# Substitutions in a minibinder against a Bacillota DUF3788 protein

The target is a DUF3788 domain-containing protein from Bacillota.

Target sequence: MQEVFPTNQELNEMLGTEKYNVWVGICNLVENLYEMDILRKNTSWNNWKYEHKYRRGGKTLCTLYAKDNCFCIQIIFGKDERAKFENEQHTYSDEIQSIYNNSTTYHDGKWMYFEPVNSLLEDIQKLLHIKRLPNKK

Starting binder: GKKEILRKALKSLDGNVDIPAMMKALQAFLDDPELKKIVYKIYSDLFDEFDGDAISSEEEIKEQIRKYLEQLLEVVNN

Backbone model:
């Protein structure tokens, strides 16, 4: 049997309470605004242990990855999403602009991949809005 | 060199894969049209896994990437 995704208590212990609260903040943000499928599994990519992916209709909104004392969010922009971001990028924090500008474009995709903190939650909401309009009332 | 890039990428598939580093290293092969086609297949599979609707397991995707990396190594050796 494959290892299952940790419980909330186990994830809290794995990440530590401060990072766990940011993780929960992101999950609440997504789940309050979007009707998405949630795919949870073990992963071996990039030294992560666990994957928590929000997706619907064959398209990923964002992915959270977790391991001991660490987690990140991944948001991937294709060609059209990159154009939308670049048109409004001056409205984002300097940190998000730096993350975007330092990310390499592979073929047509731009892989935004960073450790979130509470001060970035509003920017993260804007990034998700580029991928998909909110569909929850 | 190119051979060492490919050997390191192949070895990483057996364990801890640093995907951003691998994708960046593979840019070294984009100047040759034949190598570029193979690299773009690797990028497409990764994109499908991370952003798309990959129906294959992680291990199946890693095995397909291994096959493409072996193709790159074969071309570079010739």
């Amino acid at each position: 049997m494959q290892e299952v995704f940790p419980t909330n208590q186990e994830l809290n212990e794995m990440l530590g309470t401060e990072k766990y609260n940011v993780w929960v903040g992101i999950c609440n943000l997504v789940e309050n605004l979007y009707e998405m499928d949630i795919l949870r599994k073990n992963t071996s990519w990039n030294n992560w242990k666990y994957e928590h992916k929000y997706r619907r209709g064959g398209k990923t909104l964002c992915t959270l990855y977790a391991k001991d004392n660490c987690f990140c969010i991944q948001i991937i922009f294709g060609k059209d999403e990159r154009a939308k971001f670049e048109n409004e990028q001056h409205t984002y924090s300097d940190e998000i602009q730096s993350i975007y500008n330092n990310s390499t474009t592979y073929h047509d995709g731009k892989w935004m991949y960073f450790e979130p903190v509470n001060s970035l939650l509003e920017d993260i909401q804007k990034l998700l809005h580029i991928k998909r309009l909110p569909n929850k009332k | 060199g190119k051979k060492e890039i490919l050997r390191k990428a192949l070895k990483s598939l057996d364990g801890n894969v640093d995907i951003p580093a691998m994708m960046k290293a593979l840019q070294a092969f984009l100047d040759d049209p034949e190598l570029k086609k193979i690299v773009y297949k690797i990028y497409s599979d990764l994109f499908d896994e991370f952003d798309g609707d990959a129906i294959s397991s992680e291990e199946e995707i890693k095995e397909q990437i291994r096959k493409y990396l072996e193709q790159l190594l074969e071309v570079v050796n010739n």

Every structure and every effect on binding described here comes from computation, and none has been measured.

## 1. Lys24→Tyr + Phe47→Tyr + Ile55→Glu

The starting binder is the first template, the design each mutant is built from and compared with. Its Lys24 grazes target Tyr106, Phe47 in helix 3 rests on target Ile76 and Gly109, and loop residue Ile55 has no lasting contact.

What these substitutions do to predicted binding is strengthen it, and the mutant becomes the template. Tyr24 forms a backbone hydrogen bond with target Tyr106, Tyr47 lies against target Ile76 and Asp108, and Glu55 stays free. A tyrosine may suit position 47 by offering both a ring and a polar tip, but the three effects cannot be separated.

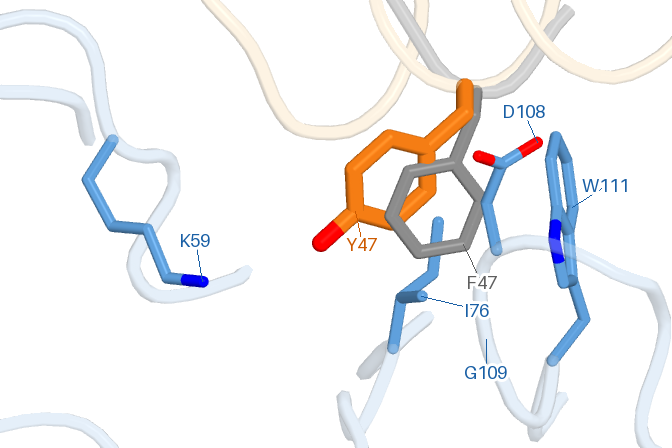
Phe47→Tyr, with the old side chain gray, the new one orange, and target Lys59, Ile76, Asp108, Gly109 and Trp111 blue. These views use one predicted model apiece and draw its polar contacts as dashes; some don't hold up in repeat predictions, and the text doesn't count them.

## 2. Tyr24→His + Phe50→Arg + Glu58→Thr

Binder Tyr24 hydrogen-bonds to target Tyr106, and Phe50 sits among target Trp45, Tyr65 and Trp111. Glu58, in helix 4, pairs with target Lys41 and hydrogen-bonds to target Thr43, Ser44 and Trp45.

Carrying these substitutions, the binder is predicted to be much weaker than the template. No reliable bound structure emerges. Placing a charge among aromatic rings and shortening a well-connected glutamate are both plausible causes.

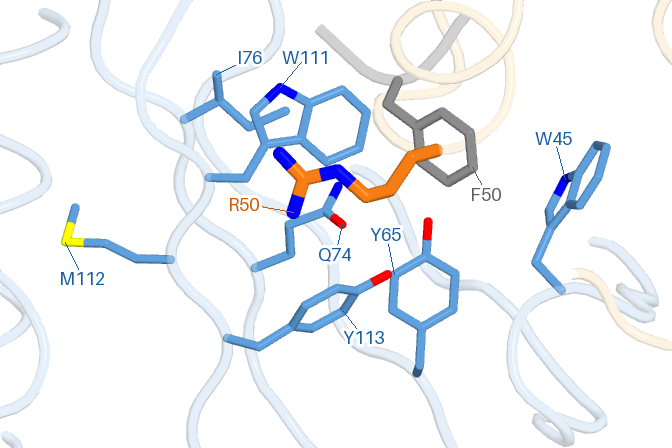
Phe50→Arg laid onto the template's pose, near target Trp45, Tyr65, Ile76 and Trp111.

## 3. Ala54→Ser

Binder Ala54, in the loop between helices 3 and 4, only brushes target Arg55.

Computed against the template, the outcome is negative for binding. Ser54 finds no stable partner. Binder Leu46 and Glu49 gain contacts with target Trp45, but binder Asp51 loses its salt bridge to target Lys59, so a small shift of the loop may be responsible.

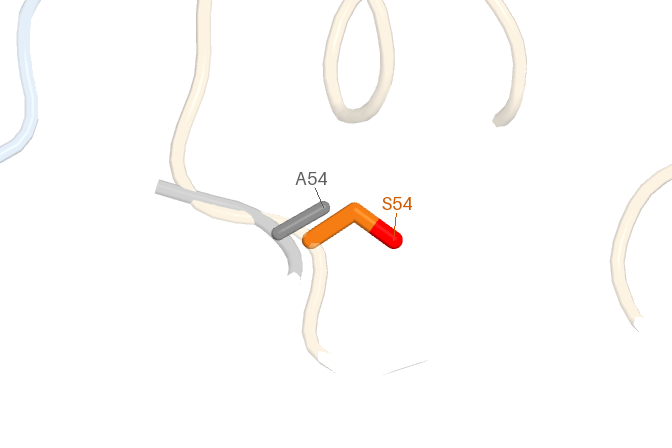
Ala54→Ser, with no target residue near enough to draw.

## 4. Val17→Ala + Tyr24→Phe + Phe50→Leu

Binder Val17 leans on target Trp45 and pairs backbones with target Asn46. Tyr24 bonds to target Tyr106, and Phe50 touches the target's aromatic cluster.

Against the target, this form is predicted to perform far worse than the template. Its placement is uncertain. Two of the substitutions shrink side chains that cover target Trp45, which could leave that surface poorly filled.

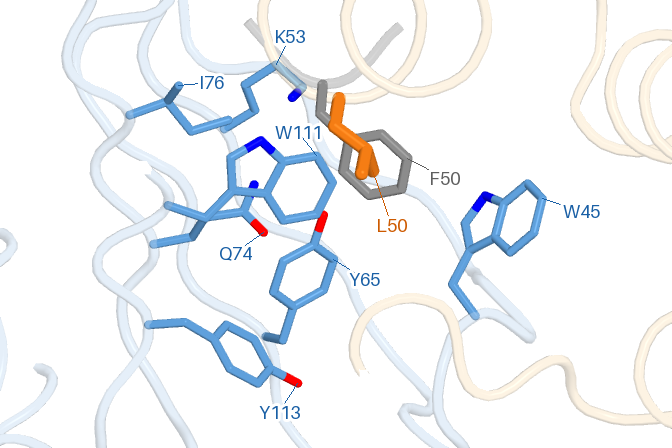
Phe50→Leu among target Trp45, Tyr65, Ile76 and Trp111.

## 5. Phe50→Leu

Besides its ring contacts with target Trp45, Tyr65 and Trp111, binder Phe50 makes backbone hydrogen bonds to target Lys53 and Thr60.

What this single substitution does to computed binding is weaken it sharply. Again the model cannot settle on a complex, so Leu50 alone could account for mutant 4. Hydrophobicity is apparently not enough here, and the site seems to need the size and flat face of a ring.

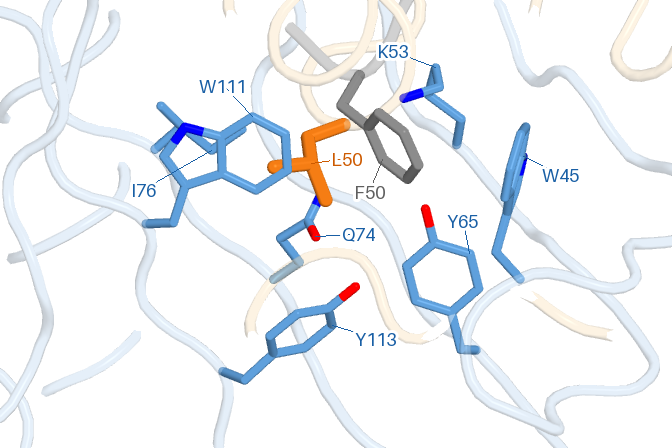
Phe50→Leu overlaid on the template's pose, beside target Trp45, Tyr65 and Trp111.

## 6. Ile19→Arg + Tyr47→Ile + Asp53→Phe

Binder Ile19, in helix 2, nestles against target Trp45, Asn46 and Trp111. Tyr47 covers target Ile76 and Asp108, and Asp53 touches target Gly58.

Carrying all three, the binder is probably far weaker than the template. There is no dependable model of its contacts. A charge beside the two tryptophans, or the loss of the ring at 47, may be the cause.

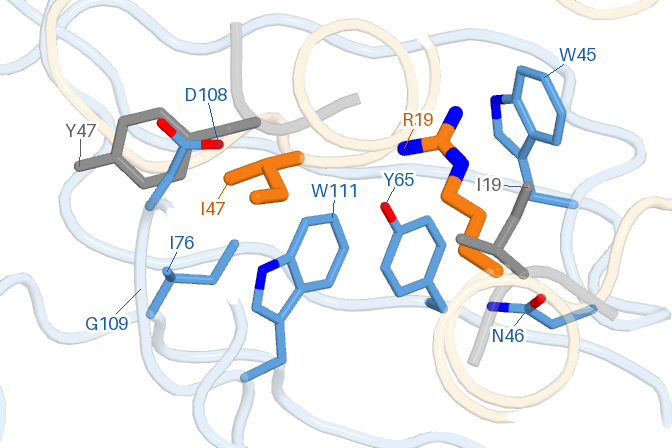
Tyr47→Ile and Ile19→Arg on the template's pose, with target Trp45, Asn46, Ile76, Asp108 and Trp111.

## 7. Met22→Leu + Tyr24→Lys + Ala54→Ser

Binder Met22 makes no regular contact, Tyr24 has its backbone hydrogen bond with target Tyr106, and Ala54 skims target Arg55.

Computed against the template, the outcome is strongly positive for binding, and this mutant takes over as template. The new residues hardly touch the target. Elsewhere, binder Ser44 gains a hydrogen bond to target Asp108 and binder Asn16 moves against target Ser44, while a few other contacts lapse.

The contacts do not explain a gain this large. Leu22 might steady helix 2, but it is not tested alone. Ser54 was unfavorable by itself, so it either depends on context or is outweighed.

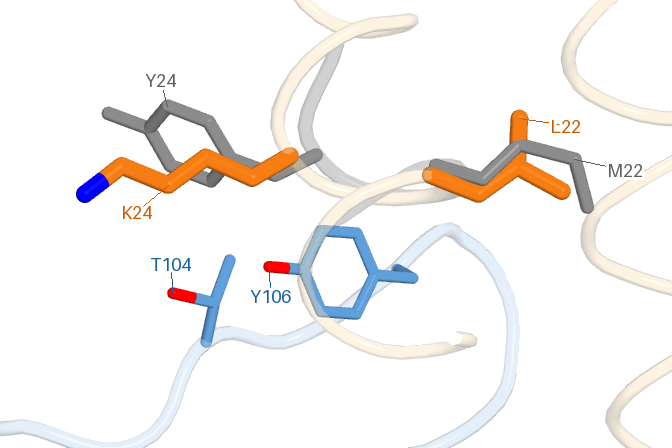
Tyr24→Lys and Met22→Leu, with target Thr104 and Tyr106.

## 8. Asn16→Thr + Tyr43→Asn + Asp51→Gln

Binder Asn16 hydrogen-bonds to target Asn47, and Tyr43 lies on target Tyr106 and His107. Asp51 forms salt bridges with target Lys59 and Lys131.

Against the target, this form is expected to perform much worse than the template. It has no convincing docked position. Losing a ring at 43 and a negative charge between two lysines could each be costly.

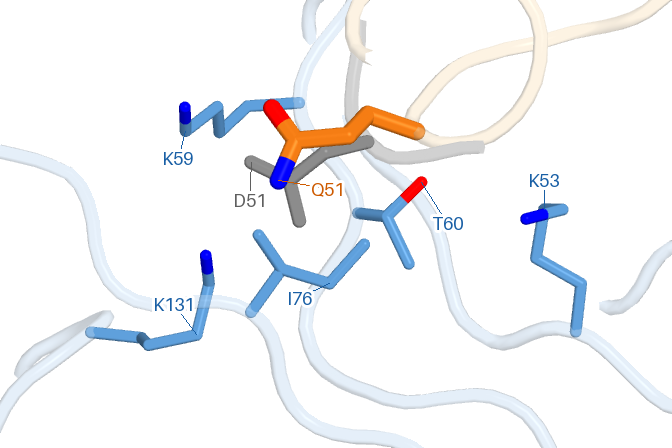
Asp51→Gln placed on the template's pose, near target Lys59, Thr60, Ile76 and Lys131.

## 9. Asp18→Glu + Glu49→Gln + Gly52→Pro

Binder Asp18 lightly touches target Asn46, and Glu49 has no consistent partner. Gly52, just after helix 3, makes a backbone hydrogen bond with target Arg55.

What the trio does to predicted binding is weaken it greatly. The complex is not modelled with confidence. The first two substitutions are conservative, so suspicion falls on proline, which cannot adopt many of the backbone angles open to glycine.

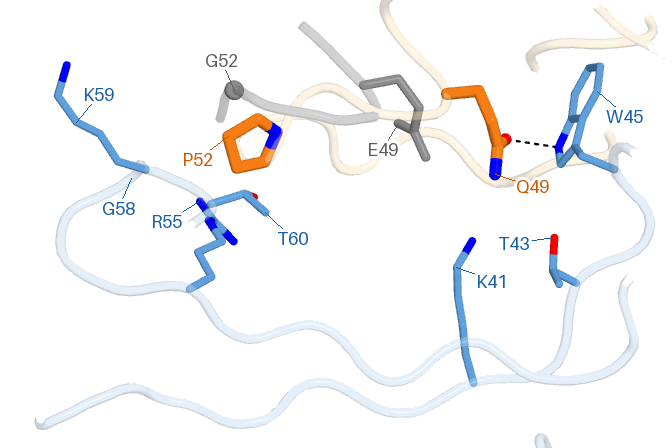
Gly52→Pro and Glu49→Gln, with target Trp45, Arg55, Gly58, Lys59 and Thr60.

## 10. Glu58→Val

Binder Glu58 forms a salt bridge with target Lys41 and hydrogen bonds along the target loop from Thr43 to Trp45, where it also packs.

Carrying Val58, the binder is probably much weaker than the template. Valine keeps only the packing on target Trp45, and a new hydrogen bond from binder Lys62 to target Ser44 does not compensate. The position appears to need a carboxylate that can reach the loop's hydrogen-bond donors.

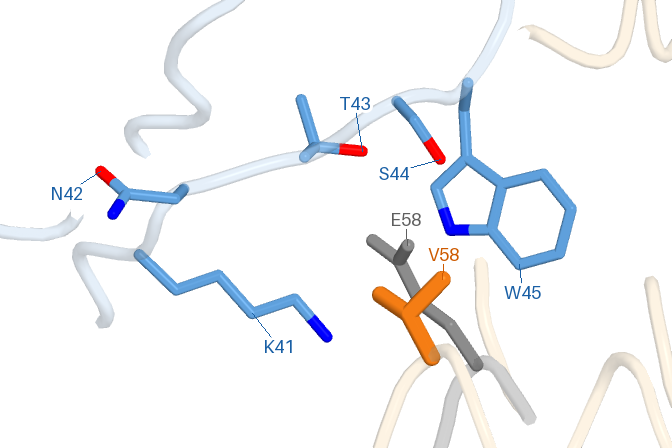
Glu58→Val beside target Lys41, Thr43, Ser44 and Trp45.

## 11. Pro20→Phe

Binder Pro20, early in helix 2, makes only glancing contact with target Asn46 and Tyr106.

Computed against the template, the outcome is positive for binding, and Phe20 is carried forward. Its ring reaches target Asn46, Trp111 and Tyr113, and binder Asp51 regains a backbone hydrogen bond to target Thr60. The larger side chain likely covers aromatic surface that proline left open.

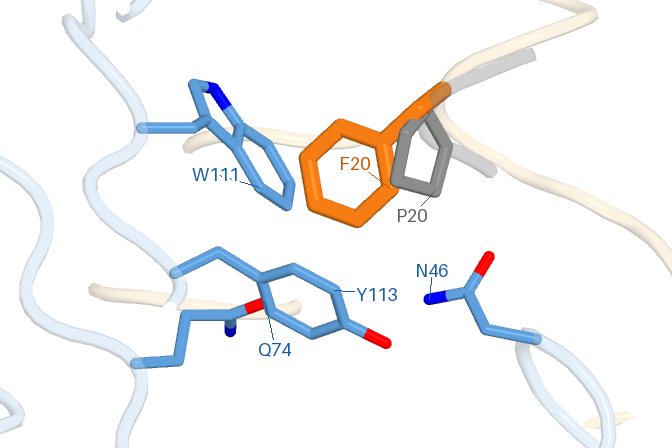
Pro20→Phe with target Asn46, Gln74, Trp111 and Tyr113.

## 12. Asn16→Met + Tyr43→Phe + Lys62→Leu

Binder Asn16 hydrogen-bonds to target Asn47, Tyr43 rests on target Tyr106 and His107, and Lys62 lies along target Trp45.

Against the target, this form is modelled as performing far worse than the template. Phe43 and Leu62 keep the same neighbors, while Met16 trades the hydrogen bond for simple packing. All three remove polar groups, which may matter, but the contacts only partly explain the drop.

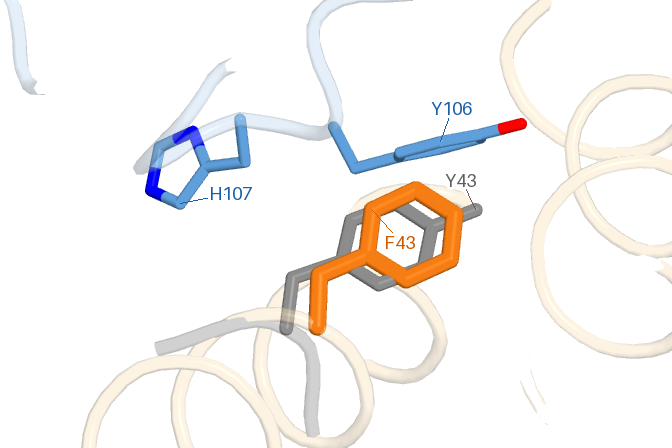
Tyr43→Phe next to target Tyr106 and His107.

## 13. Asp53→Ser

Binder loop residue Asp53 touches target Gly58, and their backbones share a hydrogen bond.

What this substitution does to predicted binding is leave it about as is, so the template stays. Ser53 keeps both contacts, suggesting that the backbone matters more here than the charge.

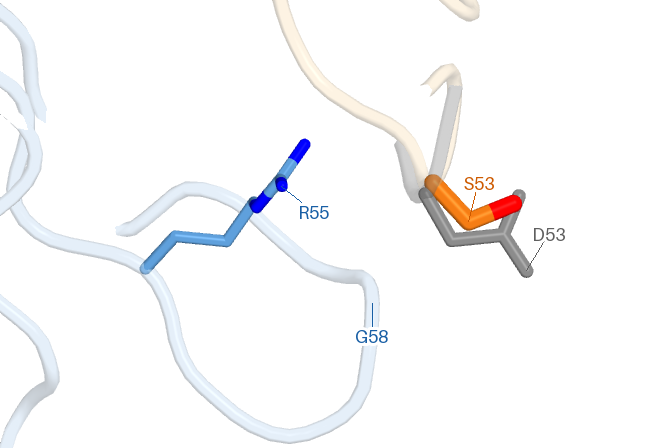
Asp53→Ser near target Arg55 and Gly58.

## 14. Asp18→Leu + Tyr43→Leu + Asp51→Glu

Binder Asp18 grazes target Asn46, and Tyr43 covers target Tyr106 and His107. Asp51 bridges target Lys59 and Lys131, bonds to target Thr60 and touches target Ile76, with target Glu81 close by.

Carrying these substitutions, the binder is expected to be far weaker than the template. No trustworthy arrangement is found. Glu51 keeps the charge but may be too long for the site, though either leucine could also be responsible.

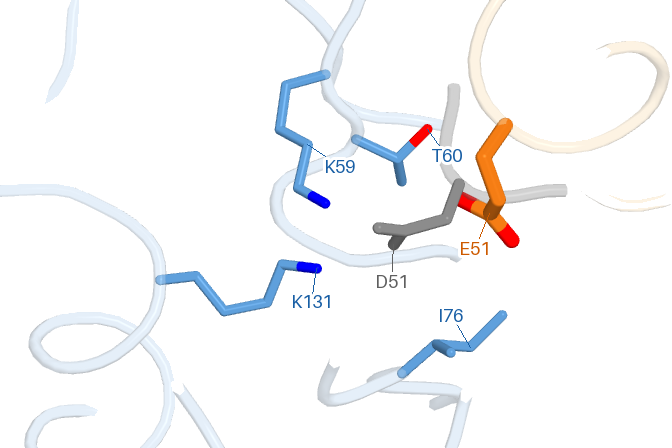
Asp51→Glu superposed on the template's pose, with target Lys59, Thr60, Ile76 and Lys131.

## 15. Phe20→Gln + Tyr47→Phe + Asp51→Asn

Binder Phe20 contacts target Asn46, Trp111 and Tyr113. Tyr47 hydrogen-bonds to target Lys59 and lies on target Ile76, Asp108 and Gly109, while Asp51 holds its two salt bridges.

Computed against the template, the outcome is negative for binding. Gln20 only skims the target, and Phe47 still packs but loses the hydrogen bond. Asn51 keeps its backbone pairing and hydrogen-bonds to target Lys131, without either salt bridge. Similar shapes at 47 and 51 may preserve the pose, with weaker interactions at all three sites.

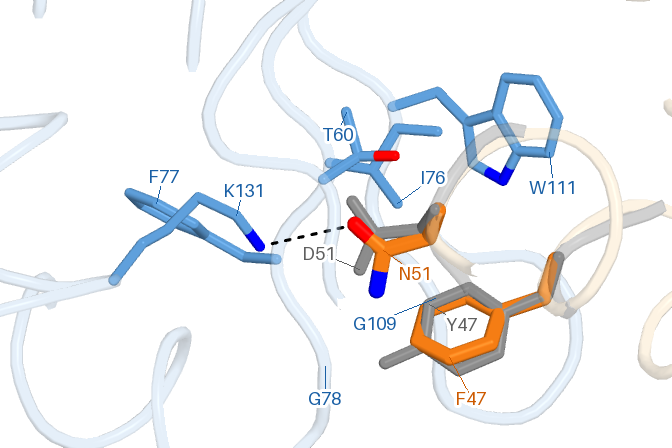
Asp51→Asn and Tyr47→Phe, with target Thr60, Ile76, Gly78, Gly109 and Lys131.

## 16. Val17→Ala + Glu58→Arg + Ile61→His

Binder Val17, Glu58 and Ile61 all press on target Trp45, and Glu58 also hydrogen-bonds to target Thr43 and Ser44.

Against the target, this form is predicted to perform much worse than the template. Ala17 keeps its contacts, but His61 loses touch with the tryptophan. Arg58 gains a salt bridge to target Glu51, yet gives up the bonds to target Ser44 and sits near the like charge of target Lys41. The charge reversal and the thinner packing probably both contribute.

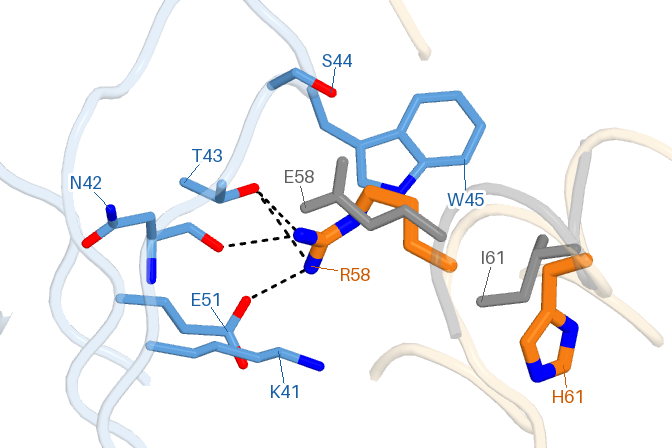
Glu58→Arg and Ile61→His, with target Lys41, Thr43, Ser44, Trp45 and Glu51.

## The best design

Mutant 11 is the best overall, with a confidently modelled interface and far better predicted binding than the start. It carries Pro20→Phe + Met22→Leu + Phe47→Tyr + Ala54→Ser + Ile55→Glu.

Final binder: GKKEILRKALKSLDGNVDIFALMKALQAFLDDPELKKIVYKIYSDLYDEFDGDSESSEEEIKEQIRKYLEQLLEVVNN

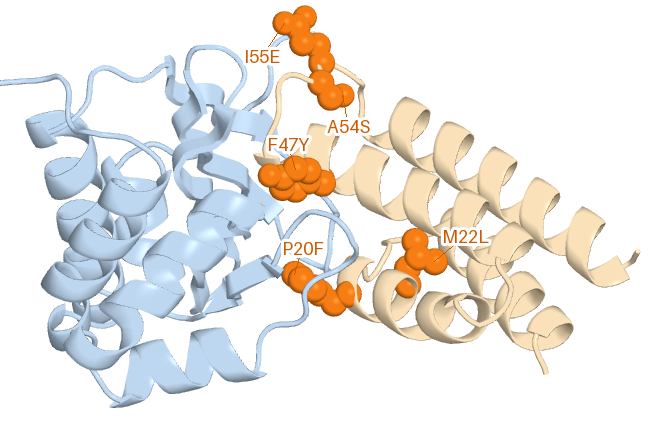
The final complex, with the target pale blue, the binder pale orange and the side chains that differ from the start as orange spheres.

## What the target wants

The predictions favor close hydrophobic cover of target Trp45 and Trp111. Single substitutions support phenylalanine at binder positions 50 and 20, and binder Val17, Ile19, Met23, Leu46 and Ile61 complete the patch.

They also favor acidic residues in two places: binder Glu58 against the target's Thr43–Trp45 loop, and binder Asp51 between target Lys59 and Lys131. The case for Asp51 rests on combined substitutions, as does that for binder Tyr43, Tyr47, Asn16 and Gly52. Binder position 53 accepts serine as well as aspartate.

Avoid removing the ring at 50 or the carboxylate at 58. On less direct evidence, also avoid charges inside the aromatic patch, proline at 52, and nonpolar replacements for the polar residues around the rim.